# Reading a nanobody interface, edit by edit

The surface this nanobody covers is made of helices, with strand and loop residues alongside, and it mixes nonpolar side chains with polar and charged ones. It belongs to a bifunctional 3-hydroxyacyl-CoA dehydrogenase/thioesterase from Actinomycetes, of which our sequence may be one domain.

Target: MAIDLPSVAQIRELPAVLEGRVSAREIDDNGHMNVLYYLEHNIRAADILLRAAGLDEQYRRERRLGLFTTEHHIAYYSELREGDPLTVHARVLERADKAVHMMTFLVDPQRERLSNTLEIMLVHVDLERRRAASMPEDLAAAVDDLVAVSGKLTWSAPVCGVMGIRR

Starting nanobody: QWQLVESGGGLVQAGGSLRLSCTASGRSLRYLQMGWYRQTAGNEREWVAFIDKDDETTYADSVKGRFTISRDNAKNTVYLQMNSLKPEDTAVYYCARVLLWSPKTPYVLYWGQGTPVTVSS

The two are predicted to dock like this:
Amino acid sequence: MAIDLPSVAQIRELPAVLEGRVSAREIDDNGHMNVLYYLEHNIRAADILLRAAGLDEQYRRERRLGLFTTEHHIAYYSELREGDPLTVHARVLERADKAVHMMTFLVDPQRERLSNTLEIMLVHVDLERRRAASMPEDLAAAVDDLVAVSGKLTWSAPVCGVMGIRR
Amino acid sequence: QWQLVESGGGLVQAGGSLRLSCTASGRSLRYLQMGWYRQTAGNEREWVAFIDKDDETTYADSVKGRFTISRDNAKNTVYLQMNSLKPEDTAVYYCARVLLWSPKTPYVLYWGQGTPVTVSS
């Protein structure tokens, strides 16, 4: 894949979904953040954004619908160390009737570096039947609003090339 | 397509009151995070008030005790009740759909077109 990585300035055209710092419990024996916690920060940010779009506990409880992760692609570009600040930004790249394709960007604002990306495929499911299900119109509209935010950006998300919604 | 429409602005004497309304065509405001912002010429938009999905409210210090944000789901309307108005409250007031609340860097998904408020001394 010959896609250039976005600059931190480009990523910041998206508001931060999550702001934090690397805590001591996240450090491995080599003195930098363990790869598990890169994933954790990205997943937390994705969850924050999707809850804000309407996929919260009330949605799951009352409608018995949810999103299941089906694929991740994670890339690491620079390390983070104890006490380092971090922010996570997100783009929703595409929606289909039963699926969402998105990417999160973990940024080191102190060194002005993109630290890692997480590309995510999600399937909307009926929680009782455990099968893919169409999004209700209100959720679809909320997710489409996020797709529109991403569509106004001039830079391409650095997708892996083997994930996405098939047409 | 979302369109937020504000109304209720106008000219009022200092000490007076106005109630601003914000409605959305084609979509429900129920359970949405919403806010009011204001802007004077040559300045950035200033946050005024916020209401979350559970109707919990937060206010900028400059308006605390004088302004009240509220929601009426039956009318699909968010209000800003402005009491004890001062000349420094003169601004264009904007309704906002706030996806993620932050005091410094909120994620605002949609802005209304604004309603002007002038408070004369």
């Amino acid at each position: 894949m010959a896609i250039d990585l976005p600059s931190v300035a480009q990523i910041r055209e998206l508001p931060a979904v999550l702001e934090g710092r690397v805590s001591a419990r996240e450090i491995d024996d080599n003195g930098h953040m363990n790869v598990l916690y890169y994933l954790e920060h990205n997943i937390r940010a994705a969850d924050i954004l999707l809850r804000a779009a309407g996929l919260d506990e009330q949605y799951r409880r009352e409608r018995r619908l949810g999103l299941f992760t089906t694929e991740h692609h994670i890339a690491y570009y620079s390390e983070l160390r104890e006490g380092d600040p971090l922010t996570v930004h997100a783009r929703v790249l595409e929606r289909a009737d039963k699926a969402v394709h998105m990417m999160t960007f973990l940024v080191d604002p102190q060194r002005e570096r993109l630290s890692n990306t997480l590309e995510i495929m999600l399937v909307h499911v009926d929680l009782e039947r455990r099968r893919a299900a169409s999004m209700p119109e209100d959720l679809a509209a909320a997710v489409d609003d996020l797709v529109a935010v991403s569509g106004k950006l001039t830079w391409s998300a650095p997708v892996c090339g083997v994930m996405g919604i098939r047409r | 397509q979302w369109q937020l429409v504000e109304s209720g602005g106008g000219l009022v004497q200092a000490g007076g009151s106005l109630r601003l309304s914000c409605t959305a065509s084609g979509r429900s405001l129920r359970y949405l995070q919403m806010g009011w912002y204001r802007q004077t010429a040559g300045n950035e938009r200033e946050w005024v008030a916020f209401i979350d999905k559970d109707d919990e409210t937060t206010y900028a210090d400059s308006v605390k005790g004088r302004f009240t944000i509220s929601r009426d789901n039956a009318k699909n309307t968010v209000y800003l009740q402005m009491n004890s108005l001062k000349p420094e409250d003169t601004a264009v007031y904007y309704c906002a759909r706030v996806l993620l609340w932050s005091p410094k860097t909120p994620y605002v998904l949609y802005w209304g077109q604004g309603t002007p408020v002038t408070v004369s001394s």

Every structure and outcome here is computed rather than measured, and real binding may differ. Numbering runs sequentially along each chain, not by an antibody scheme. Each round edits the parent, the best binder so far.

## CDR3 and CDR1 against the helices

Round 1 makes L99→F and Y107→F in CDR3, the binder's third variable loop. L99 rests on target A52, and Y107 on target P15. Is predicted binding enhanced?

Result: No, diminished. The variant cannot be placed reliably on the target. Added bulk at 99 or the missing hydroxyl at 107 could be responsible.

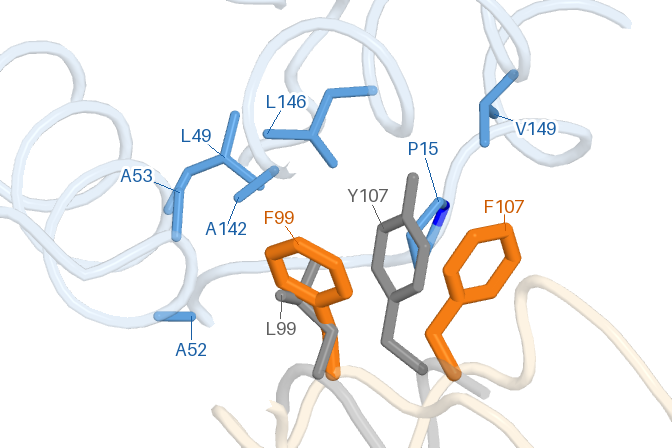
L99→F and Y107→F, with old side chains gray, new ones orange, and target residues including P15, A52 and L146 blue. Here and below, any dashes link polar atoms that lie close in one sampled model; only those that persist from model to model count as bonds in the text.

Round 2 takes CDR3's R97, which only grazes target A52. Does R97→L strengthen binding?

Result: No, predicted binding gets much weaker. No dependable pose emerges. So faint a contact hardly explains this, though arginine's charge may suit the nearby surface.

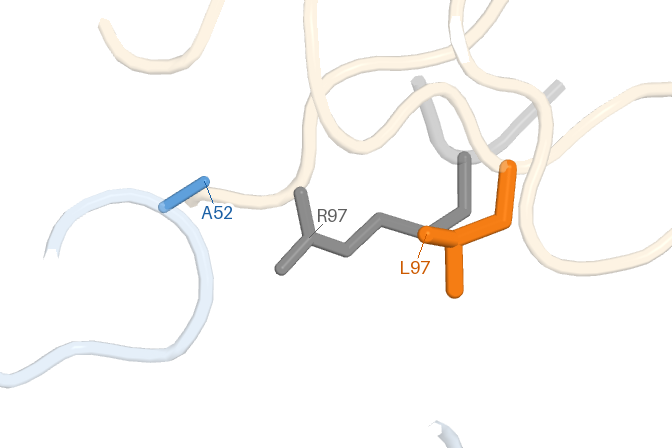
R97→L beside target A52.

In round 3, CDR3's L109 lies against D145 on a target helix. Does L109→R damage binding?

Result: It does; modelled binding suffers badly. The binder's placement becomes uncertain. Arginine beside aspartate sounds attractive, but this position may need nonpolar packing more than an opposite charge.

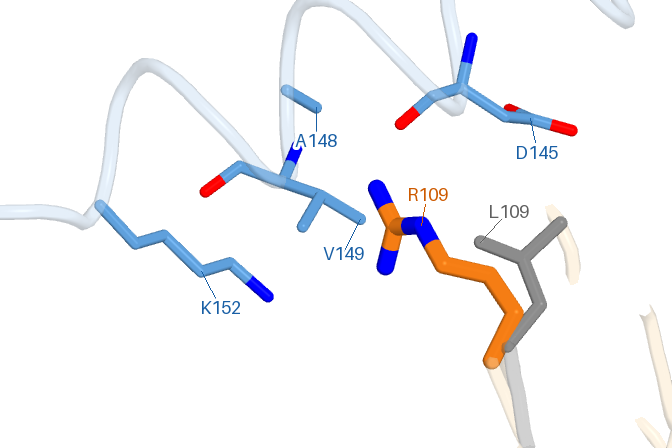
L109→R laid onto the parent's pose, with target D145, A148, V149 and K152.

Round 4 pairs R27→K with L100→F. In CDR1, R27 forms a salt bridge with target D145, while CDR3's L100 touches target V17, I48 and A52. Is the binder likely to get stickier?

Result: No, it is predicted to be far less sticky. There is no trustworthy pose to inspect. Lysine's shorter reach or phenylalanine's bulk might be at fault.

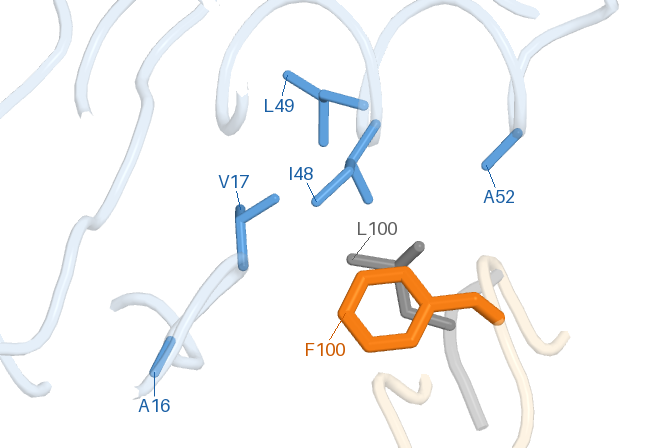
L100→F near target V17, I48 and A52.

Round 5 turns to CDR1's Y31, which just brushes target Q58. What happens to binding with Y31→R?

Result: It is predicted to go up sharply, and this variant becomes the parent. R31 hydrogen-bonds to target Q58. A long, flexible donor probably meets the glutamine amide more readily than a rigid ring does.

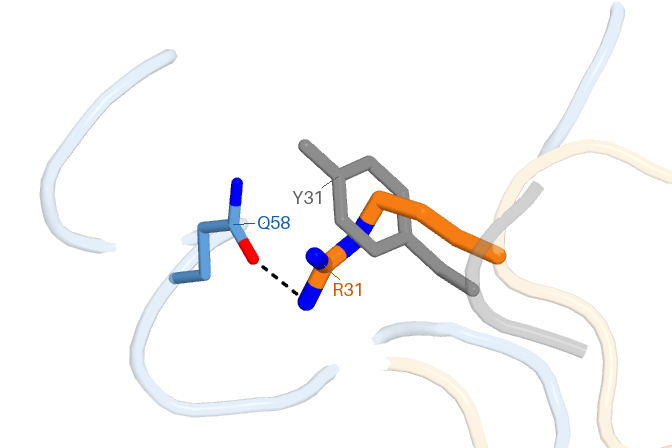
Y31→R beside target Q58.

Round 6 combines L100→D and Y110→V in CDR3. L100 meets target V17, I48 and A52, and Y110 leans on target D145 and hydrogen-bonds to it. Is binding enhanced?

Result: No, greatly diminished in the prediction. No convincing complex forms. Putting a charge against nonpolar residues could be costly, as could losing the tyrosine's ring and hydroxyl.

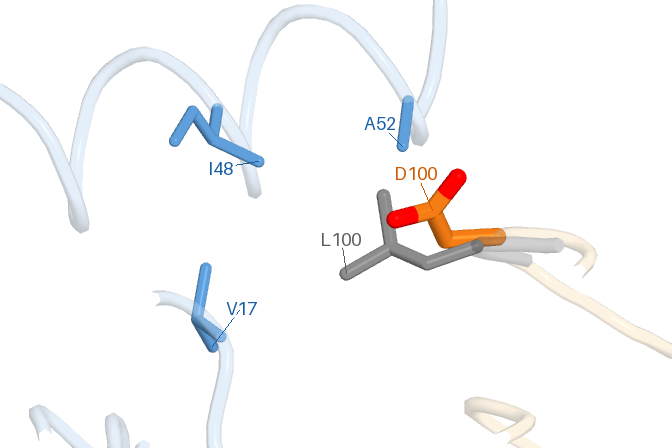
L100→D with target V17, I48 and A52.

In round 7, CDR1's R30 has no consistent partner on the target. Does R30→S strengthen binding?

Result: No, computed binding stays about the same, and the parent keeps R30. Serine finds no partner either, so this side chain probably matters little to the interface.

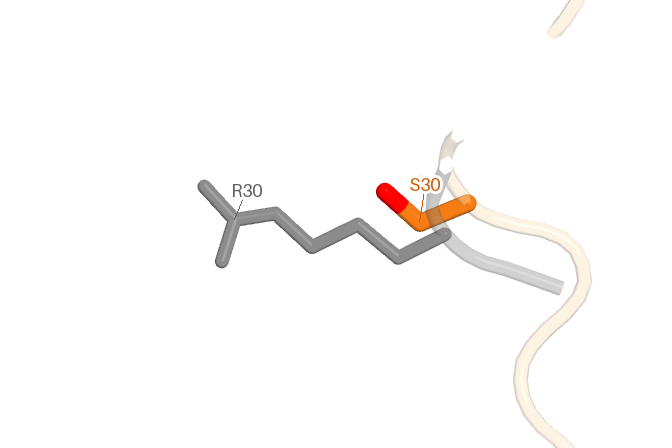
R30→S, with no target residue close enough to draw.

## The nonpolar patch and the D145 helix

Round 8 makes R31→K and W101→L. R31 holds the hydrogen bond to target Q58, whereas CDR3's W101 makes no lasting contact. Does the pair damage binding?

Result: It doesn't; predicted binding improves, and both edits carry forward. K31 lets go of Q58, while L101 settles onto target V17, I48 and L49, and L100 loses its contacts. The binder's Q33 gains a hydrogen bond to the backbone of target A52, R97 a salt bridge to target D145, and L99 contact with target A53. Leucine may fit where tryptophan could not, reseating the loop, but neither edit is tested alone.

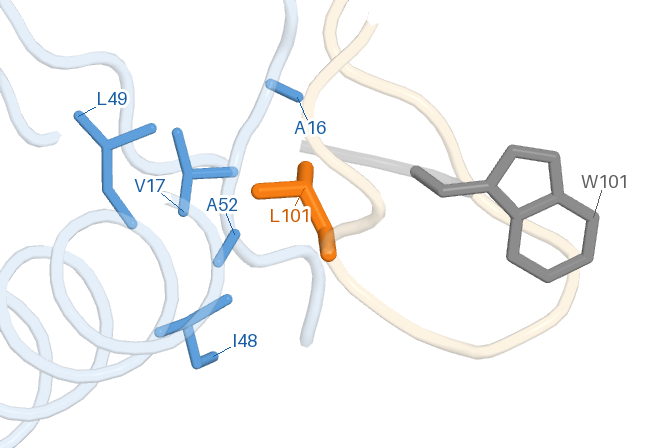
W101→L, the old binder laid onto the new pose, near target V17, I48 and L49.

By round 9, the binder's L109 touches target D145, L146 and V149. Is L109→E likely to make the binder stickier?

Result: No, we expect it to be much less sticky. Its position on the target is unresolved. Glutamate would plausibly repel D145 and suit the nonpolar neighbours poorly.

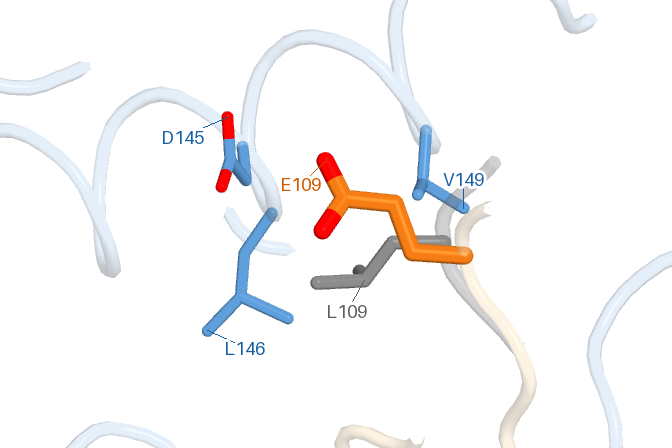
L109→E with target D145, L146 and V149.

Round 10 replaces the same leucine, with the same neighbours. What happens to binding with L109→H?

Result: Predicted binding goes down. H109 stays against target D145 and makes a backbone hydrogen bond with target K152, but leaves L146 and V149. The pose shifts: L99 trades target A52 and A53 for D145, L100 returns to target V17 and I48, and L101 loses V17. The new contacts apparently cannot repay the lost nonpolar packing.

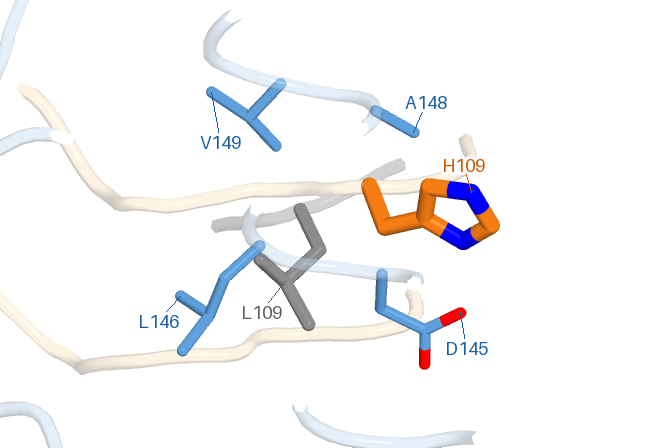
L109→H with target D145, L146, A148 and V149.

## The middle of CDR3 and its neighbours

Round 11 concerns CDR3's P106, which has no persistent target contact. Is binding enhanced by P106→A?

Result: Yes, predicted binding is enhanced, and the edit joins the parent. A106 only skims target P15, but the adjacent Y107 gains a hydrogen bond to the backbone of target A90. Removing proline's backbone constraint may let the tyrosine settle better.

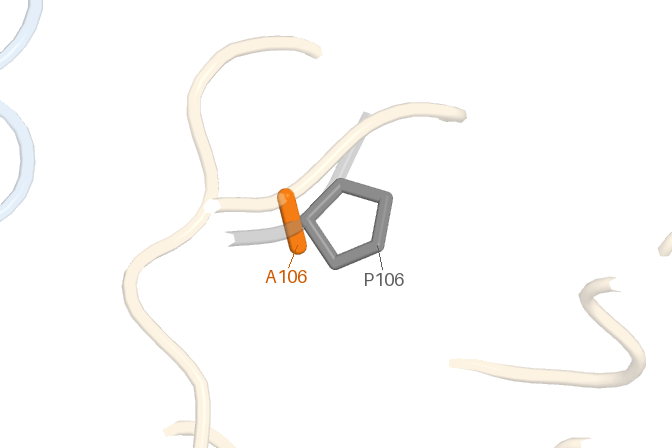
P106→A, with no target residue near enough to show.

In round 12, the binder's L101 sits on target V17, I48 and L49. Does L101→F strengthen binding?

Result: No, modelled binding gets far weaker. F101 keeps those partners and adds target A52, yet Y107 loses its hydrogen bond to target A90. The larger ring may push the loop out of position, so touching more need not mean fitting better.

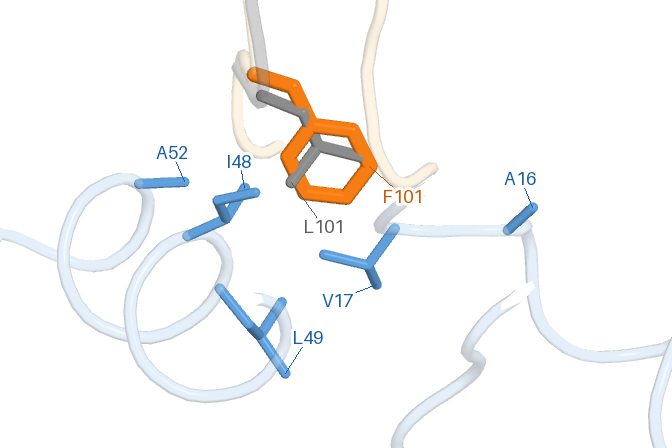
L101→F among target V17, I48, L49 and A52.

Round 13 joins R27→A to L109→V. R27 pairs with target D145, and L109 spans target D145, L146 and V149. Do these edits damage binding?

Result: They do; predicted binding suffers greatly. The salt bridge disappears, V109 reaches only D145, and Y107 exchanges target V17 for V149. Both replacements seem too short, though we cannot divide the blame.

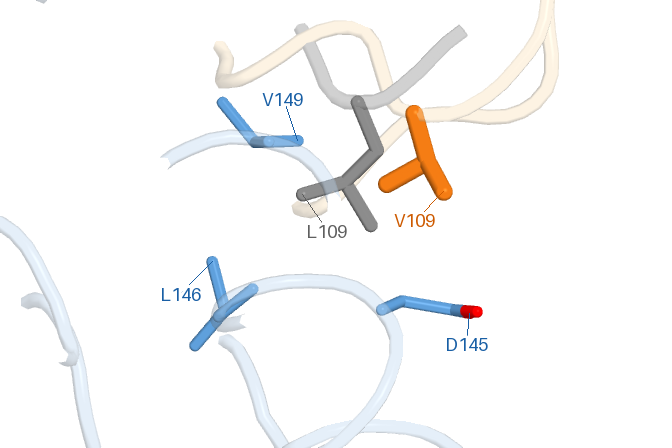
L109→V with target D145, L146 and V149.

Round 14 edits Y107, which nestles against target P15, V17, L49 and L146 and hydrogen-bonds to the A90 backbone. Is Y107→L likely to make the binder stickier?

Result: No, it is computed to be far less sticky. L107 retains only P15; R27 also loses target D145, and L109 loses target L146. Leucine lacks tyrosine's reach and hydroxyl, which probably help anchor the surrounding interface.

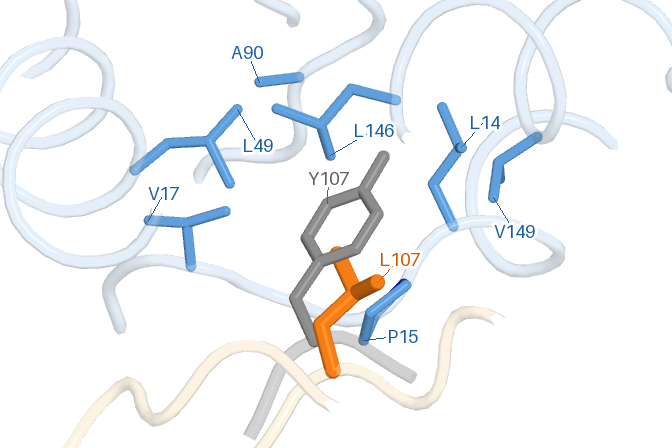
Y107→L near target P15, V17, L49, A90 and L146.

Round 15 makes L99→G and S102→T in CDR3. L99 covers target A52, A53 and L146, while S102 has no regular contact. What happens to binding?

Result: It is expected to fall steeply. The binder finds no well-defined placement. Glycine removes the packing side chain and loosens the backbone, a plausible cause, but threonine may contribute.

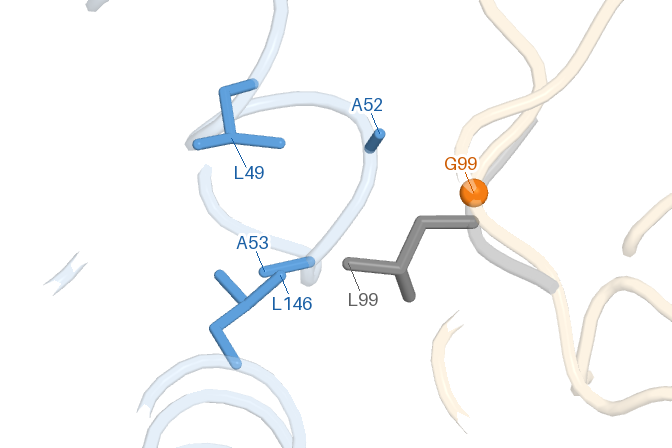
L99→G with target L49, A52, A53 and L146.

Round 16 returns to Y107, still against target P15, V17, L49 and L146 and bonded to the A90 backbone. Is binding enhanced by Y107→D?

Result: No, predicted binding is severely diminished. No reliable arrangement appears. A short, charged side chain is probably a poor match for this largely nonpolar site.

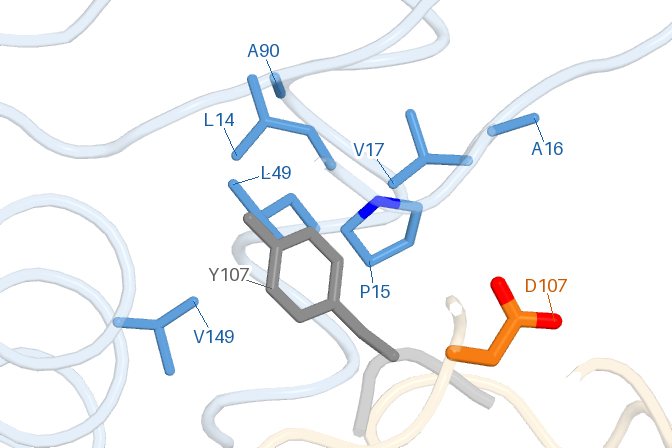
Y107→D near target P15, V17, L49 and A90.

Round 17 combines Q33→P and L101→F. CDR1's Q33 hydrogen-bonds to the backbone of target A52, and L101 rests on target V17, I48 and L49. Does this pair strengthen binding?

Result: No, computed binding gets much weaker. Neither new residue holds the target steadily, R97 loses its salt bridge to target D145, and target V149 passes from L109 to Y107. L101→F is already harmful alone, so proline's share is unclear.

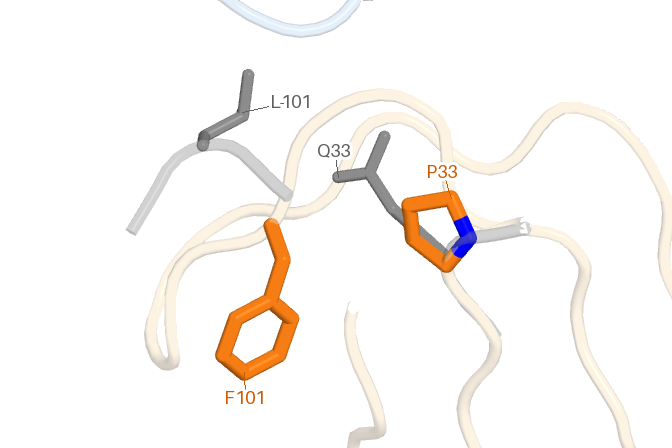
Q33→P and L101→F, the old binder laid onto the new pose, with no target residue close enough to draw.

## The whole interface

The best design is the parent from round 11, predicted to bind far better than the start, with a confidently modelled interface. It carries Y31→K (by way of arginine), W101→L and P106→A.

Final nanobody: QWQLVESGGGLVQAGGSLRLSCTASGRSLRKLQMGWYRQTAGNEREWVAFIDKDDETTYADSVKGRFTISRDNAKNTVYLQMNSLKPEDTAVYYCARVLLLSPKTAYVLYWGQGTPVTVSS

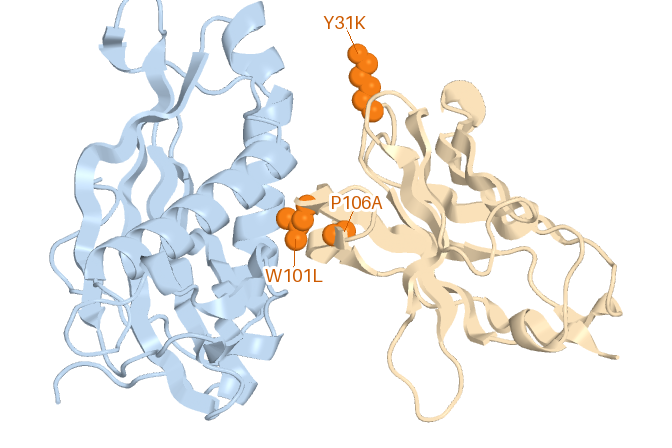
The final complex, target pale blue and binder pale orange, with side chains that differ from the start as orange spheres.

So what does this target want? The predictions favor well-sized nonpolar side chains along CDR3: leucine at 99 on target A52, A53 and L146, at 101 on target V17, I48 and L49, and at 109 along target D145, L146 and V149. At 107 they favor tyrosine, which both packs broadly and hydrogen-bonds to the backbone of target A90, apparently helped by alanine at 106.

Polar partners complete the modelled interface. Target D145 takes salt bridges from the binder's R27 and R97 and a hydrogen bond from Y110. The binder's Q33 hydrogen-bonds to the backbone of target A52, and K53, in CDR2, to target Q58.

The predictions disfavor charge or histidine at 109, leucine or aspartate at 107, leucine at 97 and a bulky ring at 101. They also favor leaving R27, Q33, L99 and Y110 alone, though that advice rests on paired edits.